# Mutating a minibinder against bacterial tRNA-specific adenosine deaminase

The target is a bacterial tRNA-specific adenosine deaminase: MEKYFIEQALLQSNKARSIDEVPIGALIVKDNKIIATAYNKKEKNKNPLGHAELIAIKKACKKLRSWRLNGCSIYVTLEPCSMCLSAIIQARIDNVYFGASDPKSGACGGLFNLLDQKGFNHYPNIKNLKIDACSTILKDYFKSKRNNSK

The starting binder: GDLLEGVPAEDLALIAAAREELLAQREVFAERTEALDEDDEDYEDDYDRIEDEFDEIEEEVYRWLRENVGIDPESRAFRVFLEAQFEAEQRVR

Predicted structure:
Amino acid sequence: MEKYFIEQALLQSNKARSIDEVPIGALIVKDNKIIATAYNKKEKNKNPLGHAELIAIKKACKKLRSWRLNGCSIYVTLEPCSMCLSAIIQARIDNVYFGASDPKSGACGGLFNLLDQKGFNHYPNIKNLKIDACSTILKDYFKSKRNNSK
Amino acid sequence: GDLLEGVPAEDLALIAAAREELLAQREVFAERTEALDEDDEDYEDDYDRIEDEFDEIEEEVYRWLRENVGIDPESRAFRVFLEAQFEAEQRVR
Repeated sequence: MEKYFIEQALLQSNKARSIDEVPIGALIVKDNKIIATAYNKKEKNKNPLGHAELIAIKKACKKLRSWRLNGCSIYVTLEPCSMCLSAIIQARIDNVYFGASDPKSGACGGLFNLLDQKGFNHYPNIKNLKIDACSTILKDYFKSKRNNSK
Repeated sequence: GDLLEGVPAEDLALIAAAREELLAQREVFAERTEALDEDDEDYEDDYDRIEDEFDEIEEEVYRWLRENVGIDPESRAFRVFLEAQFEAEQRVR
């Protein structure tokens, strides 16, 4: 199931690519069913909170009519930054699966590990799925931006 | 780099069929979202609902393809499908 869900997150990230956004996709899963999907819309929405994870969390909360997402997992193509991981903690999401490490901004071990801090009310389980396609889609996107930026 | 190189002809036919279905559904999605009033307070919620319906169809198409073609995130067939999805998205924009 992990491969299936990260594939679905990749399909979401490809939608971000289609609107010239950094290709990051996310989904919320409960009981092995996708209950929310999202992709990066930072430029489109003119909103620094336009991260795939935050959009997915918002949609899942609306669908479940709750701020609590206990029993849910989040799948995201790129390692969450500290903003998104903090939101995941606040939402009580049980598991975080990500496809590629982010050494620039990742808060799950890439740049640093936010969960090394004690005192949070909730600690999700974290798993790096190490999916090459998640890295490749980003590399190809940034390569195309360099080639087209004349 | 030809993405099609090394993908069996029968798999390419199934991917092409999936592409045509996604394109048809993407046209329906575009028509429904264009009918929305951007100034309506419910615009974002209605747009998201329509997009979720399309995503459910896309999931069904992908699951059918995955069952009939050996797709995983590292396969060339997956890369071909991603490009087909992208092309379908671009044609209706």

Every structure and outcome here is a computed prediction, with no binding experiment behind it.

## E59K and R66S

Do E59K and R66S raise, lower or preserve binding? They are predicted to lower it sharply, leaving no reliable bound pose. In the starting binder's second helix, Glu59 hydrogen-bonds to the target's Tyr4, while Arg66 rests on that ring and forms a salt bridge with Glu7. Reversing one charge and removing the other could each disrupt this patch.

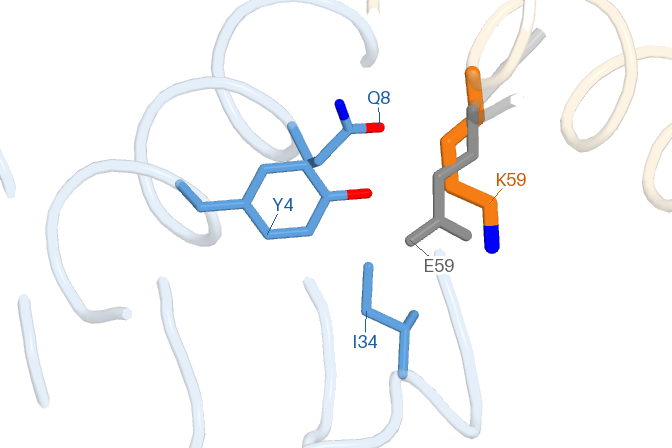
E59K near the target's Tyr4, Gln8 and Ile34, with the old side chain gray, the new one orange and target residues blue. Each close-up shows one of several predicted models, with close polar atoms joined by dashes; some don't hold up in repeat predictions, and the text doesn't count them.

## E51W and E59M

Is binding worse or better with E51W and E59M? Far worse, in a prediction that cannot place the binder with confidence. Glu51, also in helix 2, pairs with the target's Lys41 and hydrogen-bonds to Tyr39. Both replacements trade a carboxylate for a hydrophobic group, which probably suits these polar partners poorly.

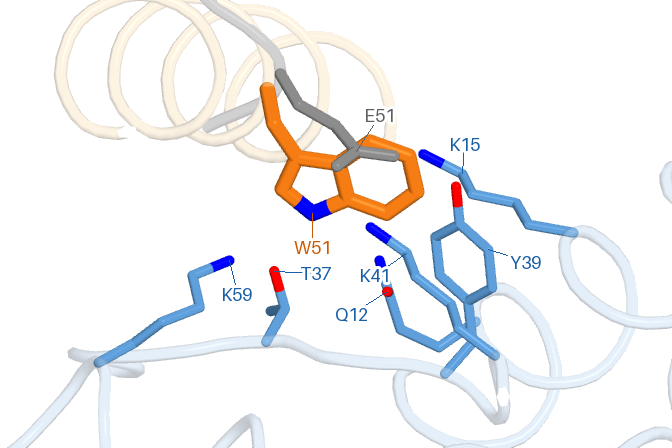
E51W laid onto the earlier pose, near the target's Tyr39 and Lys41.

## F86A

How would F86A change engagement with the target? Predicted engagement weakens greatly, and the pose becomes uncertain. Phe86, in helix 3, lies against the target's Arg17 and Ser18, a surface that alanine's methyl group is probably too small to cover.

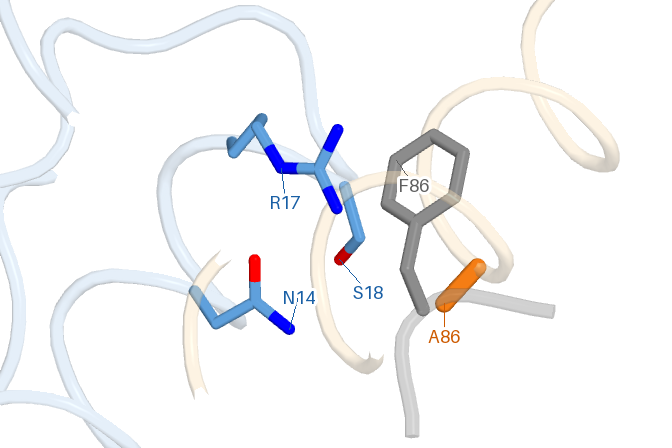
F86A laid onto the earlier pose, beside the target's Asn14, Arg17 and Ser18.

## E89F

Does E89F raise, lower or preserve binding? It raises predicted binding. Near the end of helix 3, Glu89 sits against the target's Ser18, whereas phenylalanine settles on Lys15, plausibly using the hydrocarbon stretch of the lysine. The binder's Pro73 also gains contact with the target's Lys3 and Ile6. This variant becomes the parent for subsequent mutations.

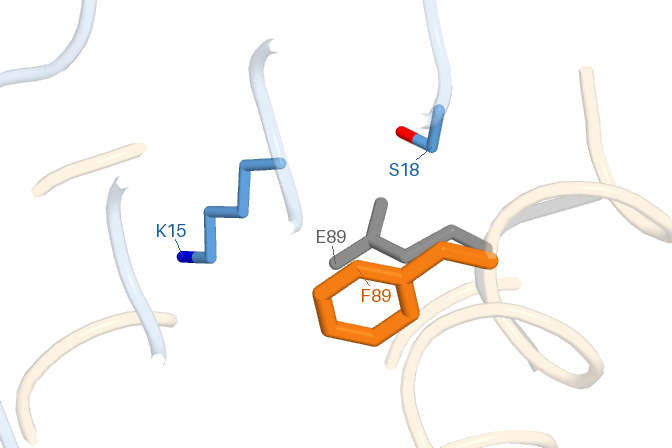
E89F with the target's Lys15 and Ser18.

## E58P

Is binding worse or better with E58P? Much worse, as modelled. The binder's Glu58 forms a salt bridge with the target's Lys15, while proline makes no lasting contact. Lacking a backbone NH, proline may also distort helix 2, where Tyr62 loses its packing against the target's Glu7.

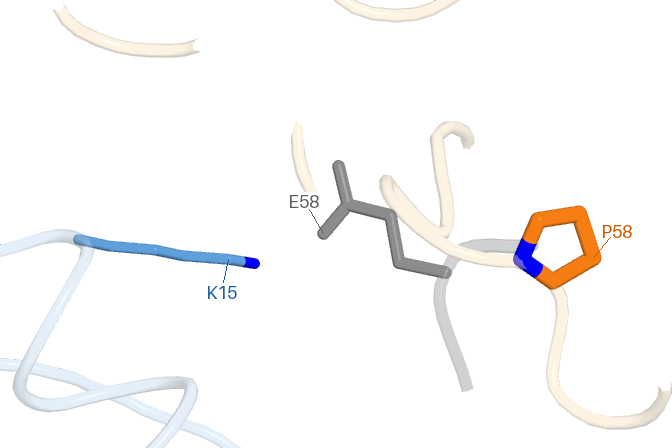
E58P beside the target's Lys15.

## Q85N and F86W

How would Q85N and F86W change engagement? It is expected to weaken drastically, with no dependable pose. In helix 3, Gln85 hydrogen-bonds to the target's Asn14 and the backbone of Leu11. Asparagine may fall short of these partners, or tryptophan may crowd the Phe86 site; this trial cannot separate the two.

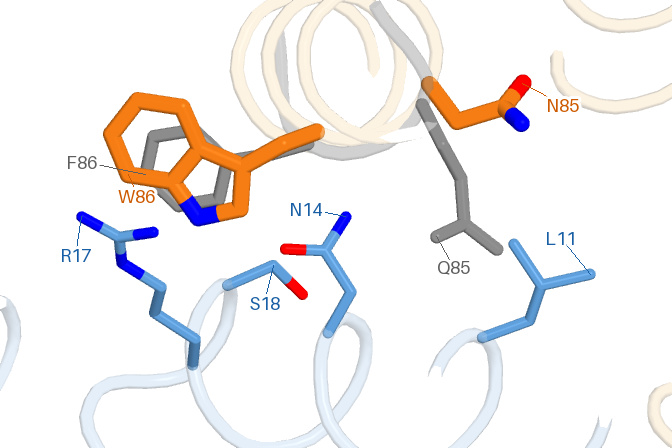
F86W and Q85N near the target's Leu11, Asn14, Arg17 and Ser18.

## D48N

Does D48N raise, lower or preserve binding? It lowers predicted binding. In the parent's helix 2, Asp48 forms a salt bridge with the target's Lys41. Asparagine is similar in shape but holds no contact, suggesting that the charge is what counts.

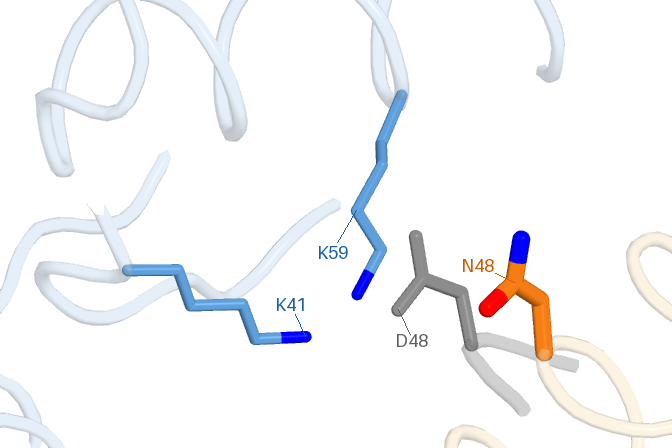
D48N near the target's Lys41 and Lys59.

## L82H

Is binding worse or better with L82H? The prediction is far worse. Leu82, in helix 3, nestles against the target's Leu10 and Leu11. Histidine adds hydrogen bonds to Asn14 and the Leu10 backbone and touches Ile137, but gives up the leucine packing. The new polar contacts apparently cannot replace that hydrophobic fit.

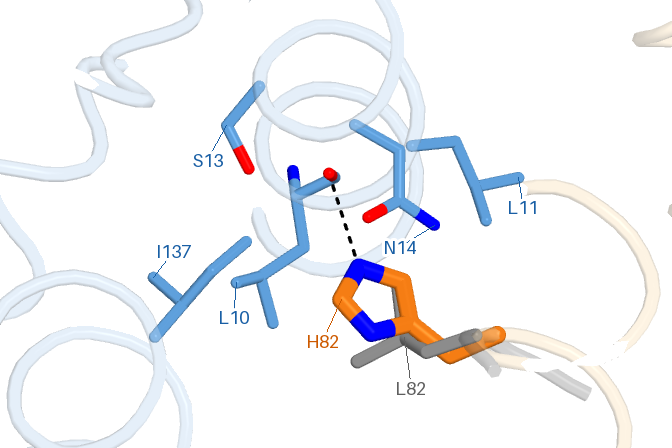
L82H among the target's Leu10, Leu11, Asn14 and Ile137.

## E51Q and F78E

How would E51Q and F78E change engagement? Modelled engagement drops steeply, and no convincing pose emerges. Glutamine cannot keep the binder's salt bridge from position 51 to the target's Lys41. In helix 3, Phe78 covers the target's Glu7 and Leu10, so glutamate would bring negative charge to an acidic and a greasy neighbor. Either mutation could be responsible.

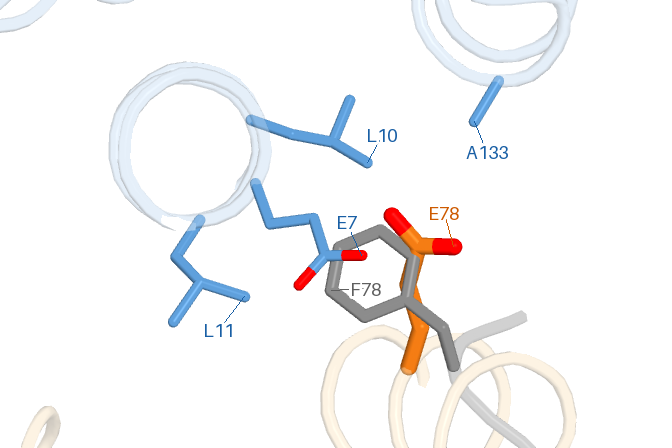
F78E near the target's Glu7, Leu10 and Leu11.

## Q85F

Does Q85F raise, lower or preserve binding? It lowers predicted binding by a wide margin. The binder's new ring leans on the target's Leu11 and Lys15 but cannot make glutamine's hydrogen bonds to Asn14 and the Leu11 backbone. Together with Q85N, this suggests a need for both polarity and reach.

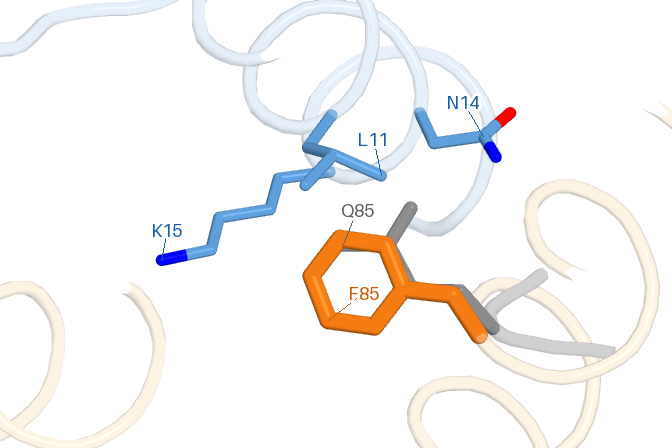
Q85F beside the target's Leu11, Asn14 and Lys15.

## E59N and R79A

Is binding worse or better with E59N and R79A? Worse, according to the prediction. The binder's shorter Asn59 touches the target's Gln8 instead of hydrogen-bonding to Tyr4. Position 79, in helix 3, has no stable target contact either way. The lost hydrogen bond is a plausible cause, though R79A may contribute.

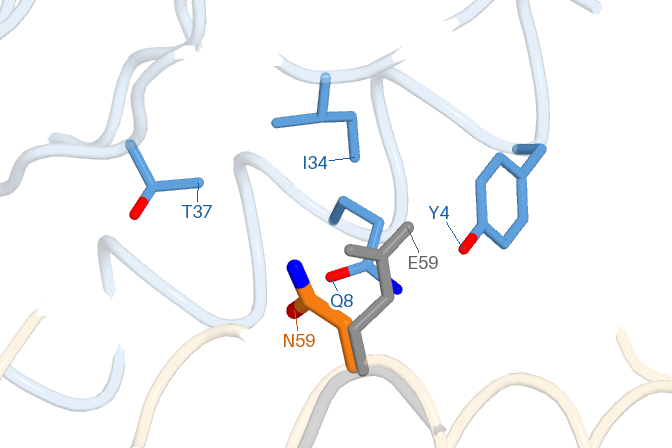
E59N near the target's Tyr4 and Gln8.

## D72Y

How would D72Y change engagement? Predicted engagement stays about the same, so the parent is kept. Asp72, in the loop before helix 3, only grazes the target's Lys3 and Glu7, and tyrosine just brushes Glu7. The binder's Glu74 gains a salt bridge to Lys3 while Pro73 slips off Ile6. This position seems too peripheral to matter much.

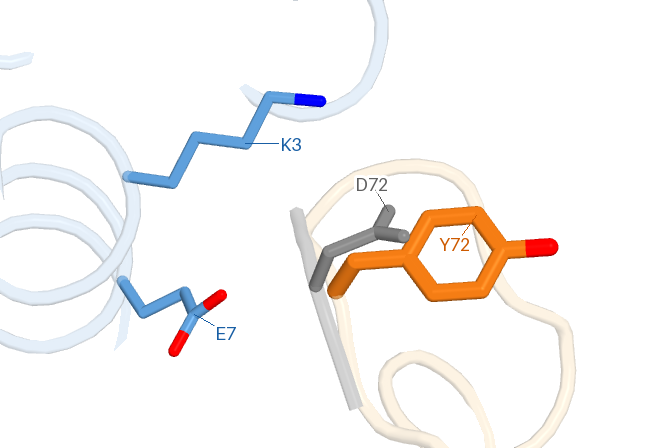
D72Y with the target's Lys3 and Glu7.

## L82V

Does L82V raise, lower or preserve binding? It greatly lowers predicted binding. Valine keeps the backbone hydrogen bond to the target's Asn14 but no longer reaches Leu10 or Leu11, and the binder's Gln85 loses its bond to the Leu11 backbone. As with histidine, the missing leucine packing is a likely cause.

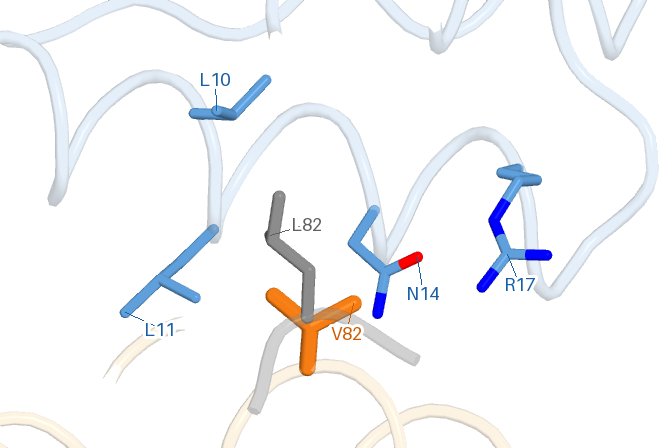
L82V among the target's Leu10, Leu11 and Asn14.

## R79N

Is binding worse or better with R79N? It is computed to be much worse. Neither side chain touches the target consistently, so direct contacts do not explain this. The binder's Leu82 does lose contact with the target's Leu11, and asparagine, a poor helix former, may unsettle helix 3.

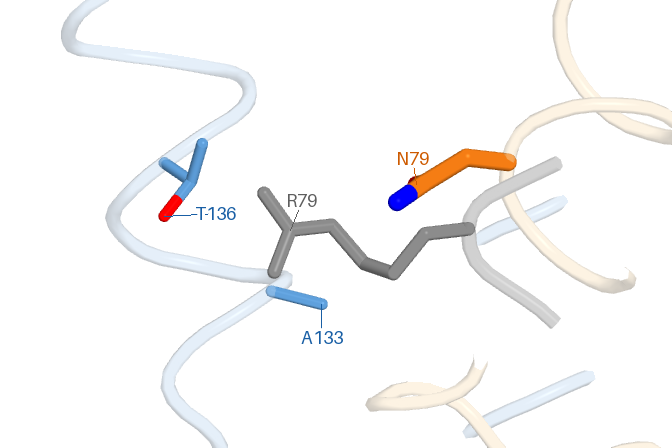
R79N near the target's Ala133 and Thr136.

## D45A

How would D45A change engagement? It weakens predicted engagement severely. Asp45, in helix 2, forms a salt bridge with the target's Lys62, and alanine offers nothing in its place. That charge pair probably helps anchor this end of the helix.

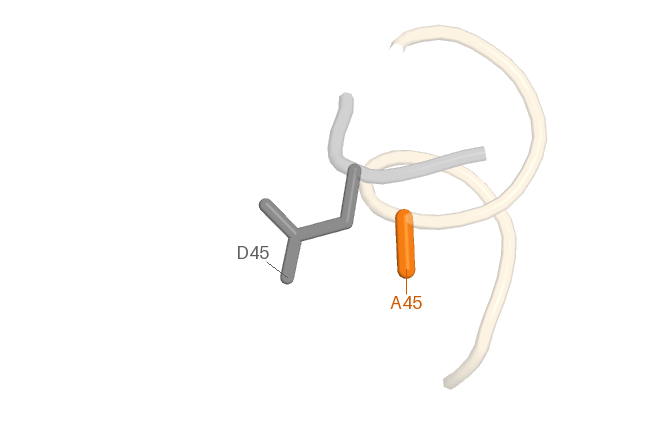
D45A, with the old binder laid onto the new pose and no target residue close enough to draw.

## R26Y and Q90R

Do R26Y and Q90R raise, lower or preserve binding? They raise it in the prediction, and both are kept. In helix 1, Arg26 holds a positive charge near the target's Lys15, which neutral tyrosine merely skims. Gln90 has no regular contact, and Arg90 lightly touches the target's Ser18. Nearby, the binder's Phe86 gains a backbone hydrogen bond to Ser18, Phe89 meets the same residue, and Arg93 reaches Ile19. Less repulsion and a better-seated helix end may both help, but neither mutation is tested alone.

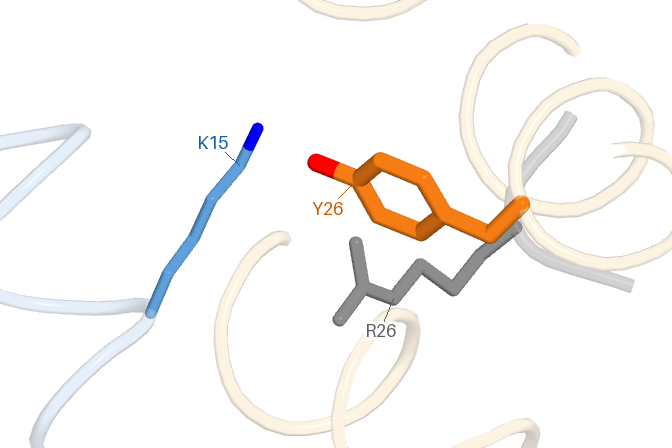
R26Y beside the target's Lys15.

## The resulting design

The best design carries R26Y, E89F and Q90R. Its modelled interface is confident, and it is predicted to bind far better than the start.

Its sequence: GDLLEGVPAEDLALIAAAREELLAQYEVFAERTEALDEDDEDYEDDYDRIEDEFDEIEEEVYRWLRENVGIDPESRAFRVFLEAQFEAFRRVR

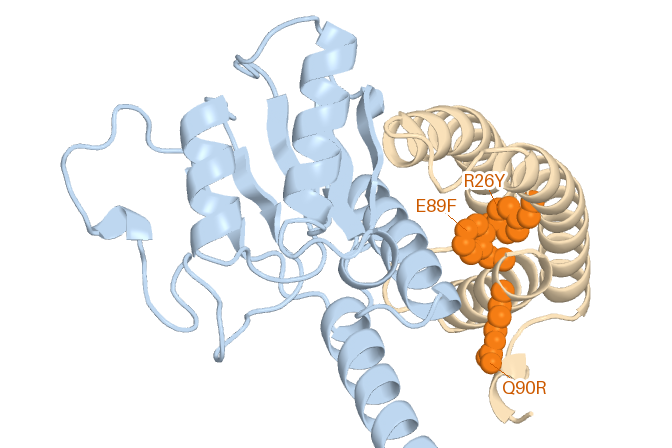
The final complex, with the target pale blue, the binder pale orange and the side chains of R26Y, E89F and Q90R as orange spheres.

## What this target wants

Along the binder's helix 2, the predictions favor acidic side chains facing the target's lysines: Asp45 at Lys58 and Lys62, Asp48 and Glu51 at Lys41, Asp52 at Lys59, and Asp55 and Glu58 at Lys15. The binder's Glu59, Tyr62 and Arg66 cover the patch around the target's Tyr4 and Glu7. Evidence for individual residues is clearest at 45 and 48, since several others change only in pairs or not at all.

On helix 3, the predictions favor hydrophobic packing: Phe78 and a full-length Leu82 on the target's leucine patch, Phe86 over Arg17 and Ser18, and an aromatic ring at 89 against Lys15. Between them, position 85 appears to need glutamine's reach and hydrogen bonds.

They disfavor neutralizing the acids, putting proline in helix 2, shrinking Leu82 or Phe86, making position 82 polar and, more tentatively, placing positive charge beside the target's Lys15. The binder's Arg79 is also best retained, even without a steady target contact.